The surface our binder covers is formed by two helices and their neighboring loops, with leucines and a phenylalanine lying beside a pair of glutamates. It belongs to our target, a bacterial two-component response regulator.

Here is the target: MNQRAAVIAVVDDDPQVLESLQELLESAGFTPRTFSSGAAFLAVGLSEVDVLITDIGMPDMDGFELQACVEEKHPHISIFLISGRHEKSDRKSSRTEKILRKPFDGHALLESIRRTLATHH

And here is the starting minibinder, 93 residues long: GLYEEFAAAVEALRELFNENREEFVEALGEEFAEALEEFLERPSLEAFDRINHFFLEKALLFFNYPQPAPLRELVEQARERFRRLRELRRRIQ

Backbone model:
């Protein structure tokens, strides 16, 4: 019965992807927060974030590095990784349910987020 | 008023579509282009809500990869038209 909209952080260095995801998430009833880099995301304080969506192929701090940092400090945040066509191999263990290969379907993304949030209670 | 601003924003989208119909098909698919054409012929707030959601999904898919510059520019222009319409739609409600 709590009616707070889930906070979905999005990290991607492509402004068109950030804008598209922001608009899609808002239309679906979520509260998006967008960042152009992993460093920018980490600098803001993560206490209200329920889900992180991050591109893997980013300069400086890639999505795997960001995932590791977030999991260490905030293990309750669910993380989705976006993989480009040439980023198919995992560097360590990969949770295939949480890796979205480009091009990915917006419906599939929203379903995955909703399914993940259902486990948060 | 807000309805007149909305109608003007619909006209801006219509002009973009009419000048670039084939490119809309190439970038966002024939099904989307047909749905957009139907909306433009018979605009309504309810029809806008449906075409807007359709656009948001197609645009996300389109921007998942690098695209030819002309198509990328077109979809960015369409996004600006839809963003204006969404703003007005929200204020009308």
């Amino acid at each position: 019965m709590n009616q707070r909209a889930a906070v979905i952080a999005v990290v991607d260095d492509d402004p068109q992807v950030l804008e598209s995801l922001q608009e899609l998430l808002e239309s679906a009833g979520f509260t998006p927060r967008t960042f152009s880099s992993g460093a920018a995301f980490l600098a803001v304080g993560l206490s209200e974030v329920d889900v992180l969506i991050t591109d893997i192929g980013m300069p400086d701090m890639d999505g795997f590095e960001l995932q590791a940092c977030v999991e260490e400090k905030h293990p309750h945040i669910s993380i989705f990784l976006i993989s480009g066509r040439h980023e198919k191999s995992d560097r360590k263990s990969s949770r295939t349910e949480k890796i979205l290969r480009k091009p990915f379907d917006g419906h599939a993304l929203l379903e995955s987020i909703r399914r993940t949030l259902a486990t948060h209670h | 008023g807000l309805y007149e601003e909305f109608a003007a924003a619909v006209e801006a989208l219509r002009e973009l579509f009419n000048e670039n119909r084939e490119e809309f098909v190439e970038a966002l698919g024939e099904e989307f282009a047909e749905a957009l054409e139907e909306f433009l012929e018979r605009p309504s707030l309810e029809a806008f809500d449906r075409i807007n959601h359709f656009f948001l999904e197609k645009a996300l898919l389109f921007f998942n990869y690098p695209q030819p510059a002309p198509l990328r520019e077109l979809v960015e222009q369409a996004r600006e038209r839809f963003r204006r319409l969404r703003e007005l739609r929200r204020r009308i409600q």

Every structure and change in binding here is computed, with nothing measured at the bench. We compare each mutant with the reference, meaning the best design so far, and substitutions are always in the binder.

The Asn64 to Gln mutant is predicted to bind the target much better. On binder helix 3, Asn64 lies against the target's Lys102, Pro103 and Phe104 and hydrogen-bonds to the Phe104 backbone. Glutamine keeps all but the Lys102 contact. Its extra methylene may let the amide reach that backbone more comfortably, though the contacts alone don't explain so large a gain. This becomes the reference.

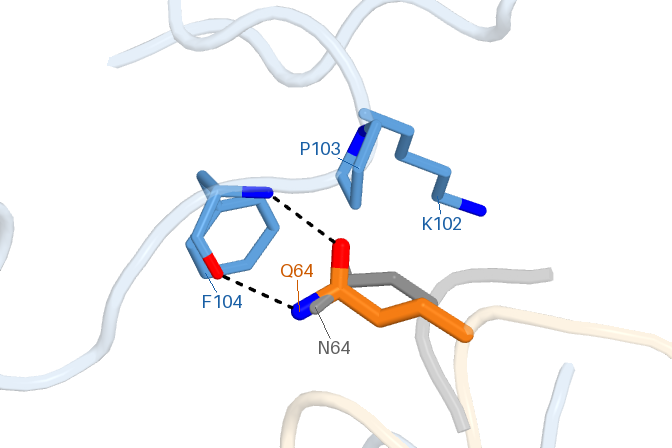
Asn64 to Gln, with the old side chain gray, the new one orange, and the target's Lys102, Pro103 and Phe104 blue. In every panel, a dashed line is a polar contact in that particular model; the text counts only contacts that most of the models share.

So here's the deal with Leu56 to Ala plus Gln64 to Asn: predicted binding is much worse. On helix 3, alanine still touches the target's Glu23 and Leu24, with less surface to offer than leucine. Asparagine this time misses the bond to the target's Phe104 backbone. Undoing the previous gain could explain the drop, so we can't judge the alanine separately.

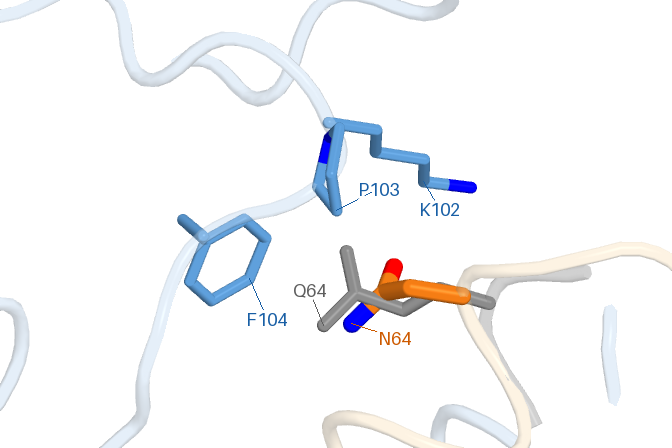
Gln64 to Asn, beside the target's Lys102, Pro103 and Phe104.

The Glu76 to Lys form of the binder is expected to grip the target more tightly. On helix 4, glutamate hydrogen-bonds to the target's Gln16, whereas lysine rests against it. A positive charge plausibly suits a region that includes the target's Asp14 and Glu19. Binder Glu57 also gains hydrogen bonds to the target backbone at Gly106 and His107. We carry Lys76 forward.

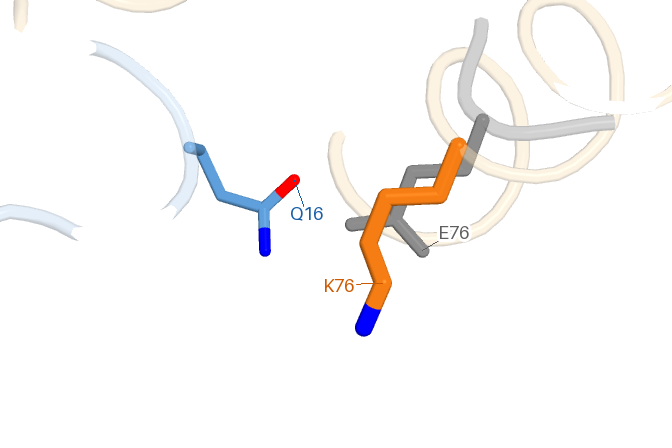
Glu76 to Lys, beside the target's Gln16.

The Arg79 to His mutant binds much worse in the prediction. From helix 4, arginine hydrogen-bonds to the target's Gln16 and Ser20 and forms salt bridges with its Glu19 and Glu23. Histidine merely touches the glutamates. Shorter and mostly neutral, it probably lacks both the reach and the charge for that network.

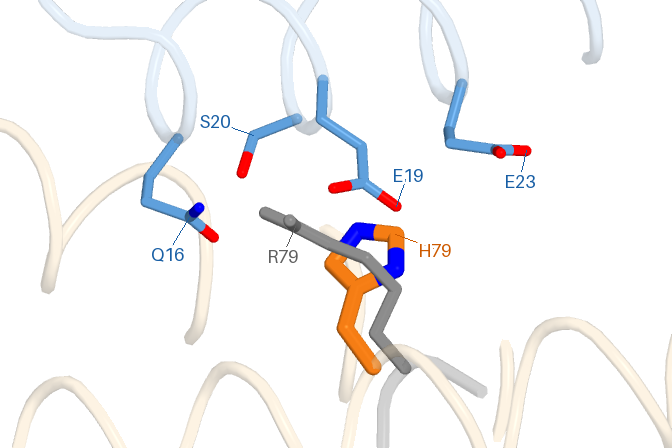
Arg79 to His, with the target's Gln16, Glu19, Ser20 and Glu23.

Here's the story with Leu60 to Tyr: computed binding is much weaker. This helix 3 leucine nestles against the target's Ser20 and Leu21. Tyrosine also reaches the target's Leu24, Phe104, Gly106 and Leu109, but binder Glu57 loses its bonds to the target backbone. More contact need not mean a better fit, and the bulky ring may be crowding the site.

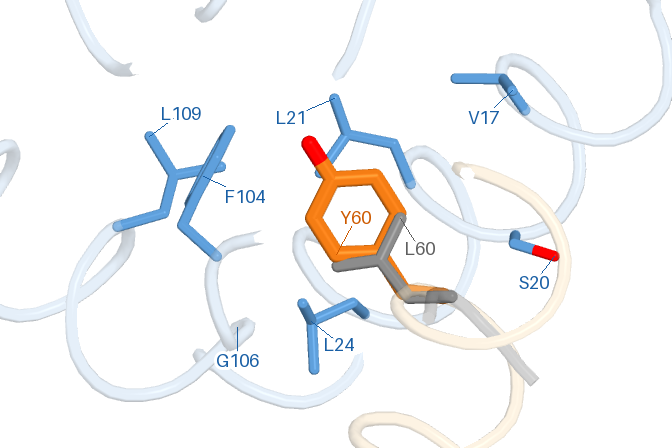
Leu60 to Tyr, among target residues including Ser20, Leu21, Leu24 and Phe104.

With Glu57 to Trp and Gln64 to Met, both on helix 3, the modelled grip is far looser. Tryptophan leaves the target's Gly106 and His107 and leans on its Asp105. Methionine touches the target's Ile82, Lys102 and Phe104 and makes a backbone hydrogen bond to Lys102, but has no side-chain amide to bond with Phe104. Either substitution could be responsible.

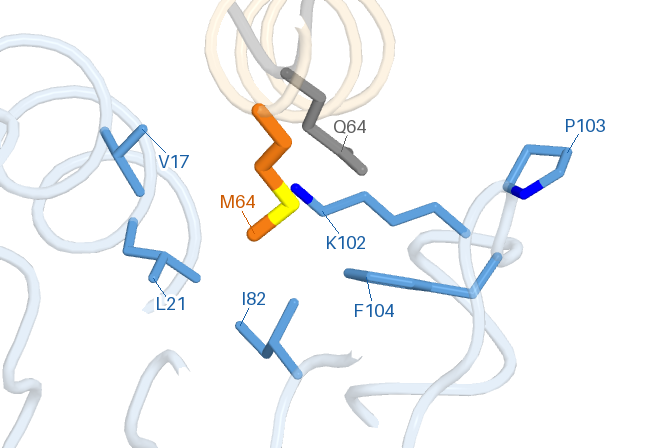
Gln64 to Met, near target residues including Ile82, Lys102, Pro103 and Phe104.

The Phe63 to His mutant is predicted to bind worse. Phenylalanine, on helix 3, lies against the target's Gln16. Histidine keeps that contact and adds a hydrogen bond, yet binder Lys76 loses touch with Gln16, and binder Arg79 loses its bond to the Gln16 backbone. The new bond seems not to repay the disturbance around it.

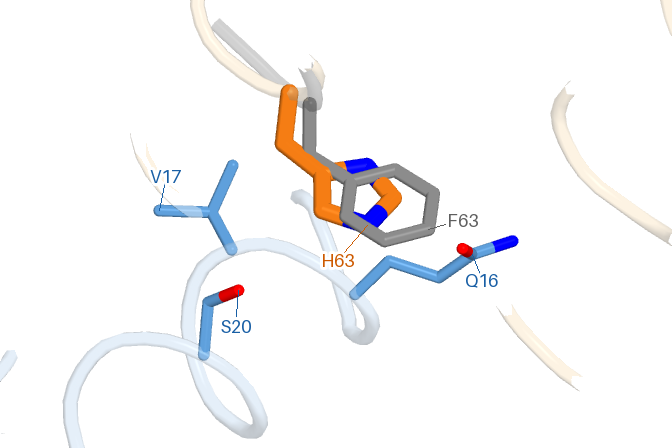
Phe63 to His, with the target's Gln16, Val17 and Ser20.

So what about Leu56 to Pro? Computed binding is weaker. Proline still meets the target's Glu23 and Leu24, but next door, binder Glu57 loses its hold on the target's Gly106. Proline lacks the backbone NH that a helix uses for hydrogen bonding, so it may distort helix 3.

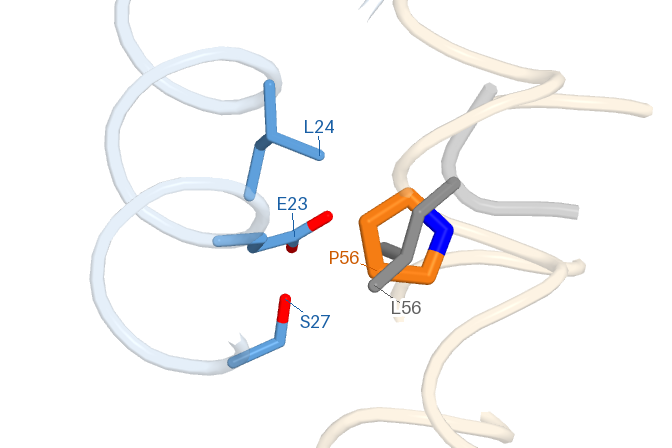
Leu56 to Pro, with the target's Glu23, Leu24 and Ser27.

The form carrying Arg72 to Lys and Arg79 to Ile is expected to grip far less tightly. On helix 4, Arg72 pairs with the target's Asp14, while lysine finds no lasting partner. Isoleucine only grazes the target's Glu19, Ser20 and Glu23, giving up arginine's hydrogen bonds and salt bridges. That echoes the histidine result at position 79, though we can't divide the loss between these substitutions.

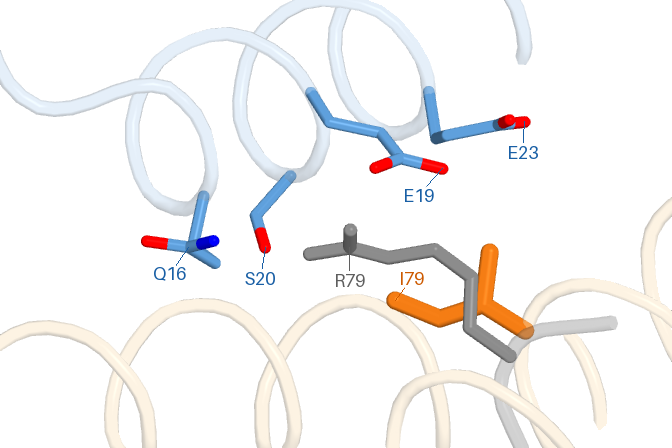
Arg79 to Ile, with the target's Gln16, Glu19, Ser20 and Glu23.

The mutant combining Glu57 to Asp and Phe63 to Tyr binds worse in the prediction. Aspartate, a methylene shorter, just brushes the target's Leu24, Gly106 and His107, without glutamate's bonds to the backbone. Tyrosine stays against the target's Gln16 and adds a hydrogen bond. Lost reach at position 57 is a reasonable explanation, but the tyrosine may contribute too.

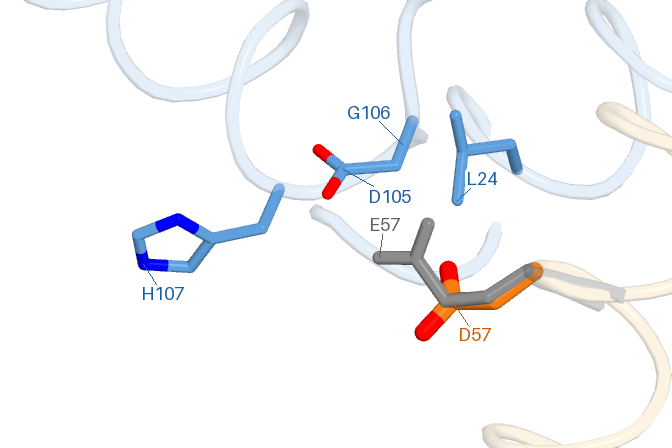
Glu57 to Asp, with the target's Leu24, Asp105, Gly106 and His107.

Here's the deal with Glu46 to Asp: predicted binding is about the same. Neither side chain at this helix 3 position keeps up any contact with the target, which is presumably why shortening it matters little. The reference keeps Glu46.

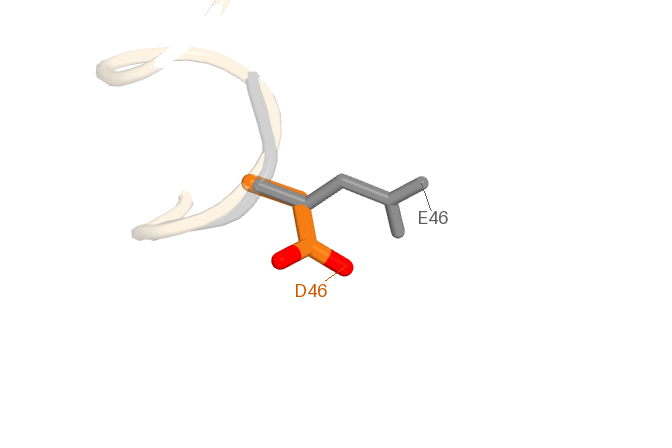
Glu46 to Asp, with no target residue near enough to show.

With Leu60 to Ala and Lys76 to Leu, the modelled grip is much weaker. Alanine only skims the target's Ser20, Leu21 and Leu24, and the new leucine hardly reaches its Gln16. Binder Glu57 also loses its bonds to the target backbone. An underfilled hydrophobic site and the missing positive charge could both matter.

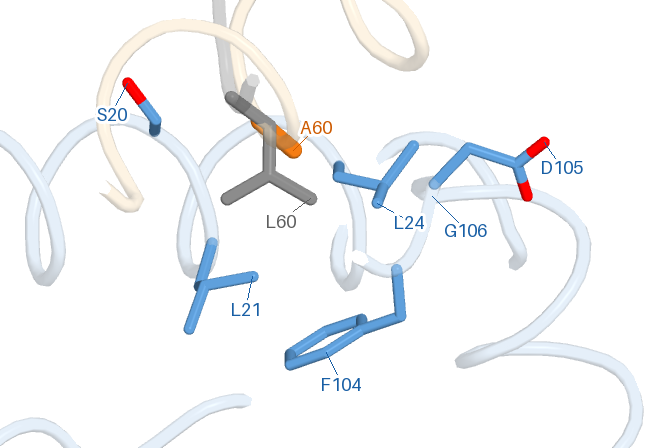
Leu60 to Ala, among target residues including Ser20, Leu21, Leu24 and Phe104.

The mutant combining Glu57 to Leu and Tyr65 to Gln is predicted to bind better. Glu57 bonds to the target backbone, but also holds a negative charge near the target's Asp105. Leucine gives up those bonds, stays against the target's Gly106 and His107, and adds its Leu24. In the binder loop, glutamine touches the target's Pro103 as tyrosine does. Trading repulsion for hydrophobic contact may explain the gain, though neither substitution is tested alone. Both enter the reference.

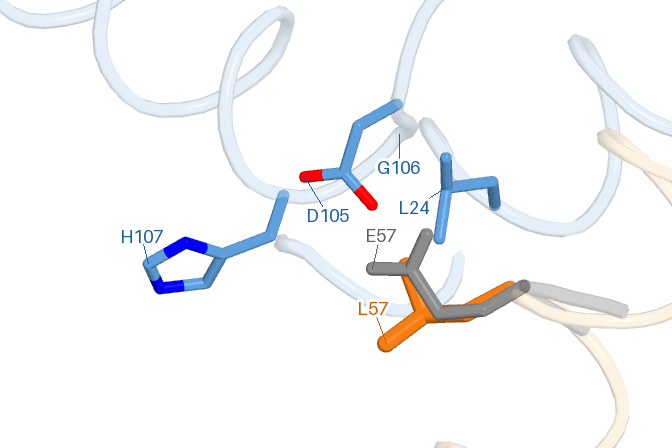
Glu57 to Leu, with the target's Leu24, Asp105, Gly106 and His107.

Here's how Arg79 to Leu goes: computed binding is weaker. Leucine touches the target's Gln16 and Glu19 but cannot replace arginine's polar bonds. Binder Arg72 and Arg86 gain salt bridges to the target's Asp14 and Glu19, respectively, which may cushion the loss.

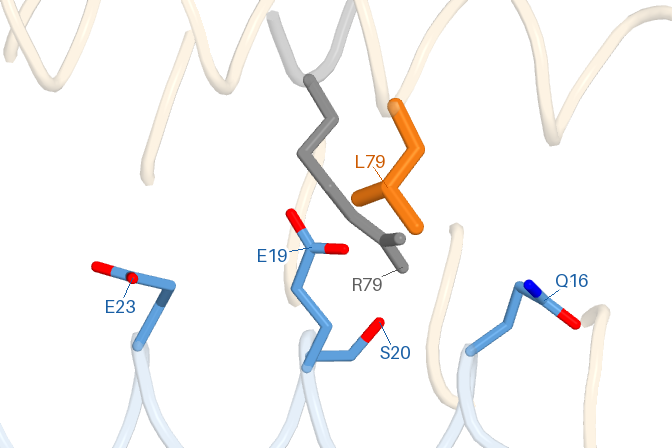
Arg79 to Leu, with the target's Gln16, Glu19, Ser20 and Glu23.

The Arg83 to Ala form is expected to grip about as tightly as the reference. This helix 4 arginine forms salt bridges with the target's Glu19 and Glu23, and alanine makes no lasting contact. Perhaps those bridges are dispensable because binder Arg79 already engages the same glutamates. The reference keeps Arg83.

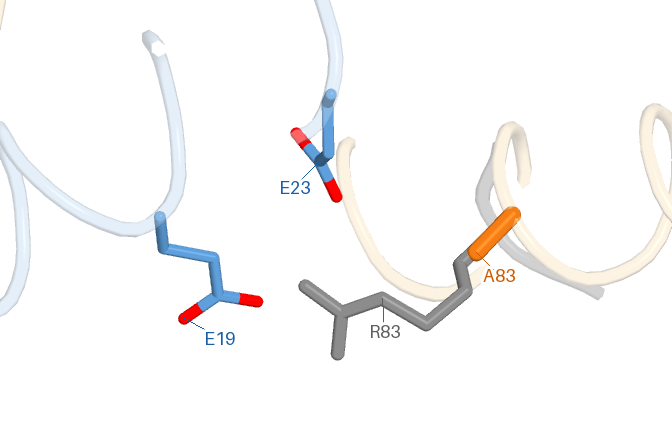
Arg83 to Ala, with the target's Glu19 and Glu23.

The Phe63 to Gln mutant is predicted to bind much worse. Glutamine still touches the target's Gln16, but binder Lys76 loses its contact there, and binder Arg79 its hydrogen bonds to that residue. Together with the histidine result, this suggests that the phenyl ring helps position Gln16 for its other partners.

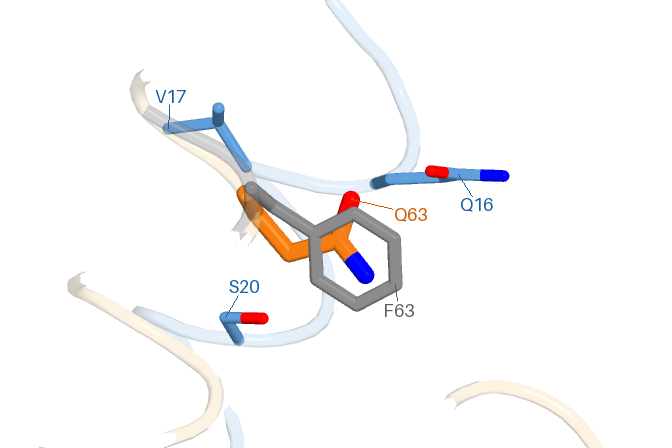
Phe63 to Gln, with the target's Gln16, Val17 and Ser20.

That leaves our best design carrying Glu57 to Leu, Asn64 to Gln, Tyr65 to Gln and Glu76 to Lys. Its interface is modelled with confidence, and its predicted binding is much better than the starting design's.

Here is its sequence: GLYEEFAAAVEALRELFNENREEFVEALGEEFAEALEEFLERPSLEAFDRINHFFLLKALLFFQQPQPAPLRELVKQARERFRRLRELRRRIQ

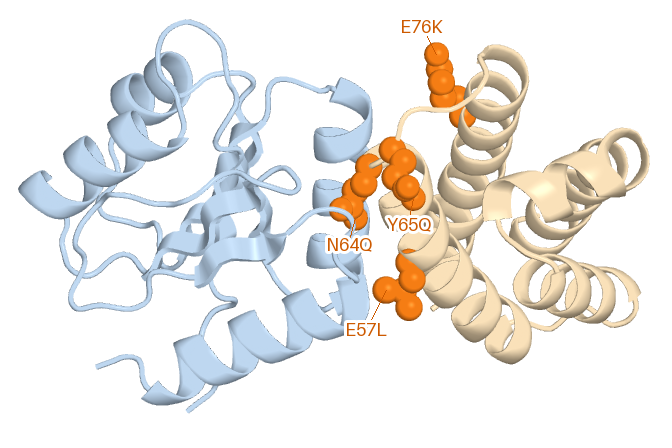
The whole final complex, with the target pale blue, the binder pale orange, and side chains that differ from the start as orange spheres.

So what does this target want from a binder? On helix 3, the predictions favor glutamine at 64, bonding to the target's Phe104 backbone, and phenylalanine at 63, against its Gln16. They favor leucines at 56, 57 and 60, covering the patch around the target's Leu21 and Leu24, although Leu57 is only seen together with Gln65 in the binder loop.

On helix 4, they favor positive charge: lysine at 76 and, above all, arginine at 79, which ties together the target's Gln16, Glu19, Ser20 and Glu23. Binder positions 46 and 83 tolerate the substitutions tried.

The predictions argue against proline at 56, a bulky ring at 60 (and probably a tiny side chain too), polar replacements at 63, and shorter, uncharged residues at 79.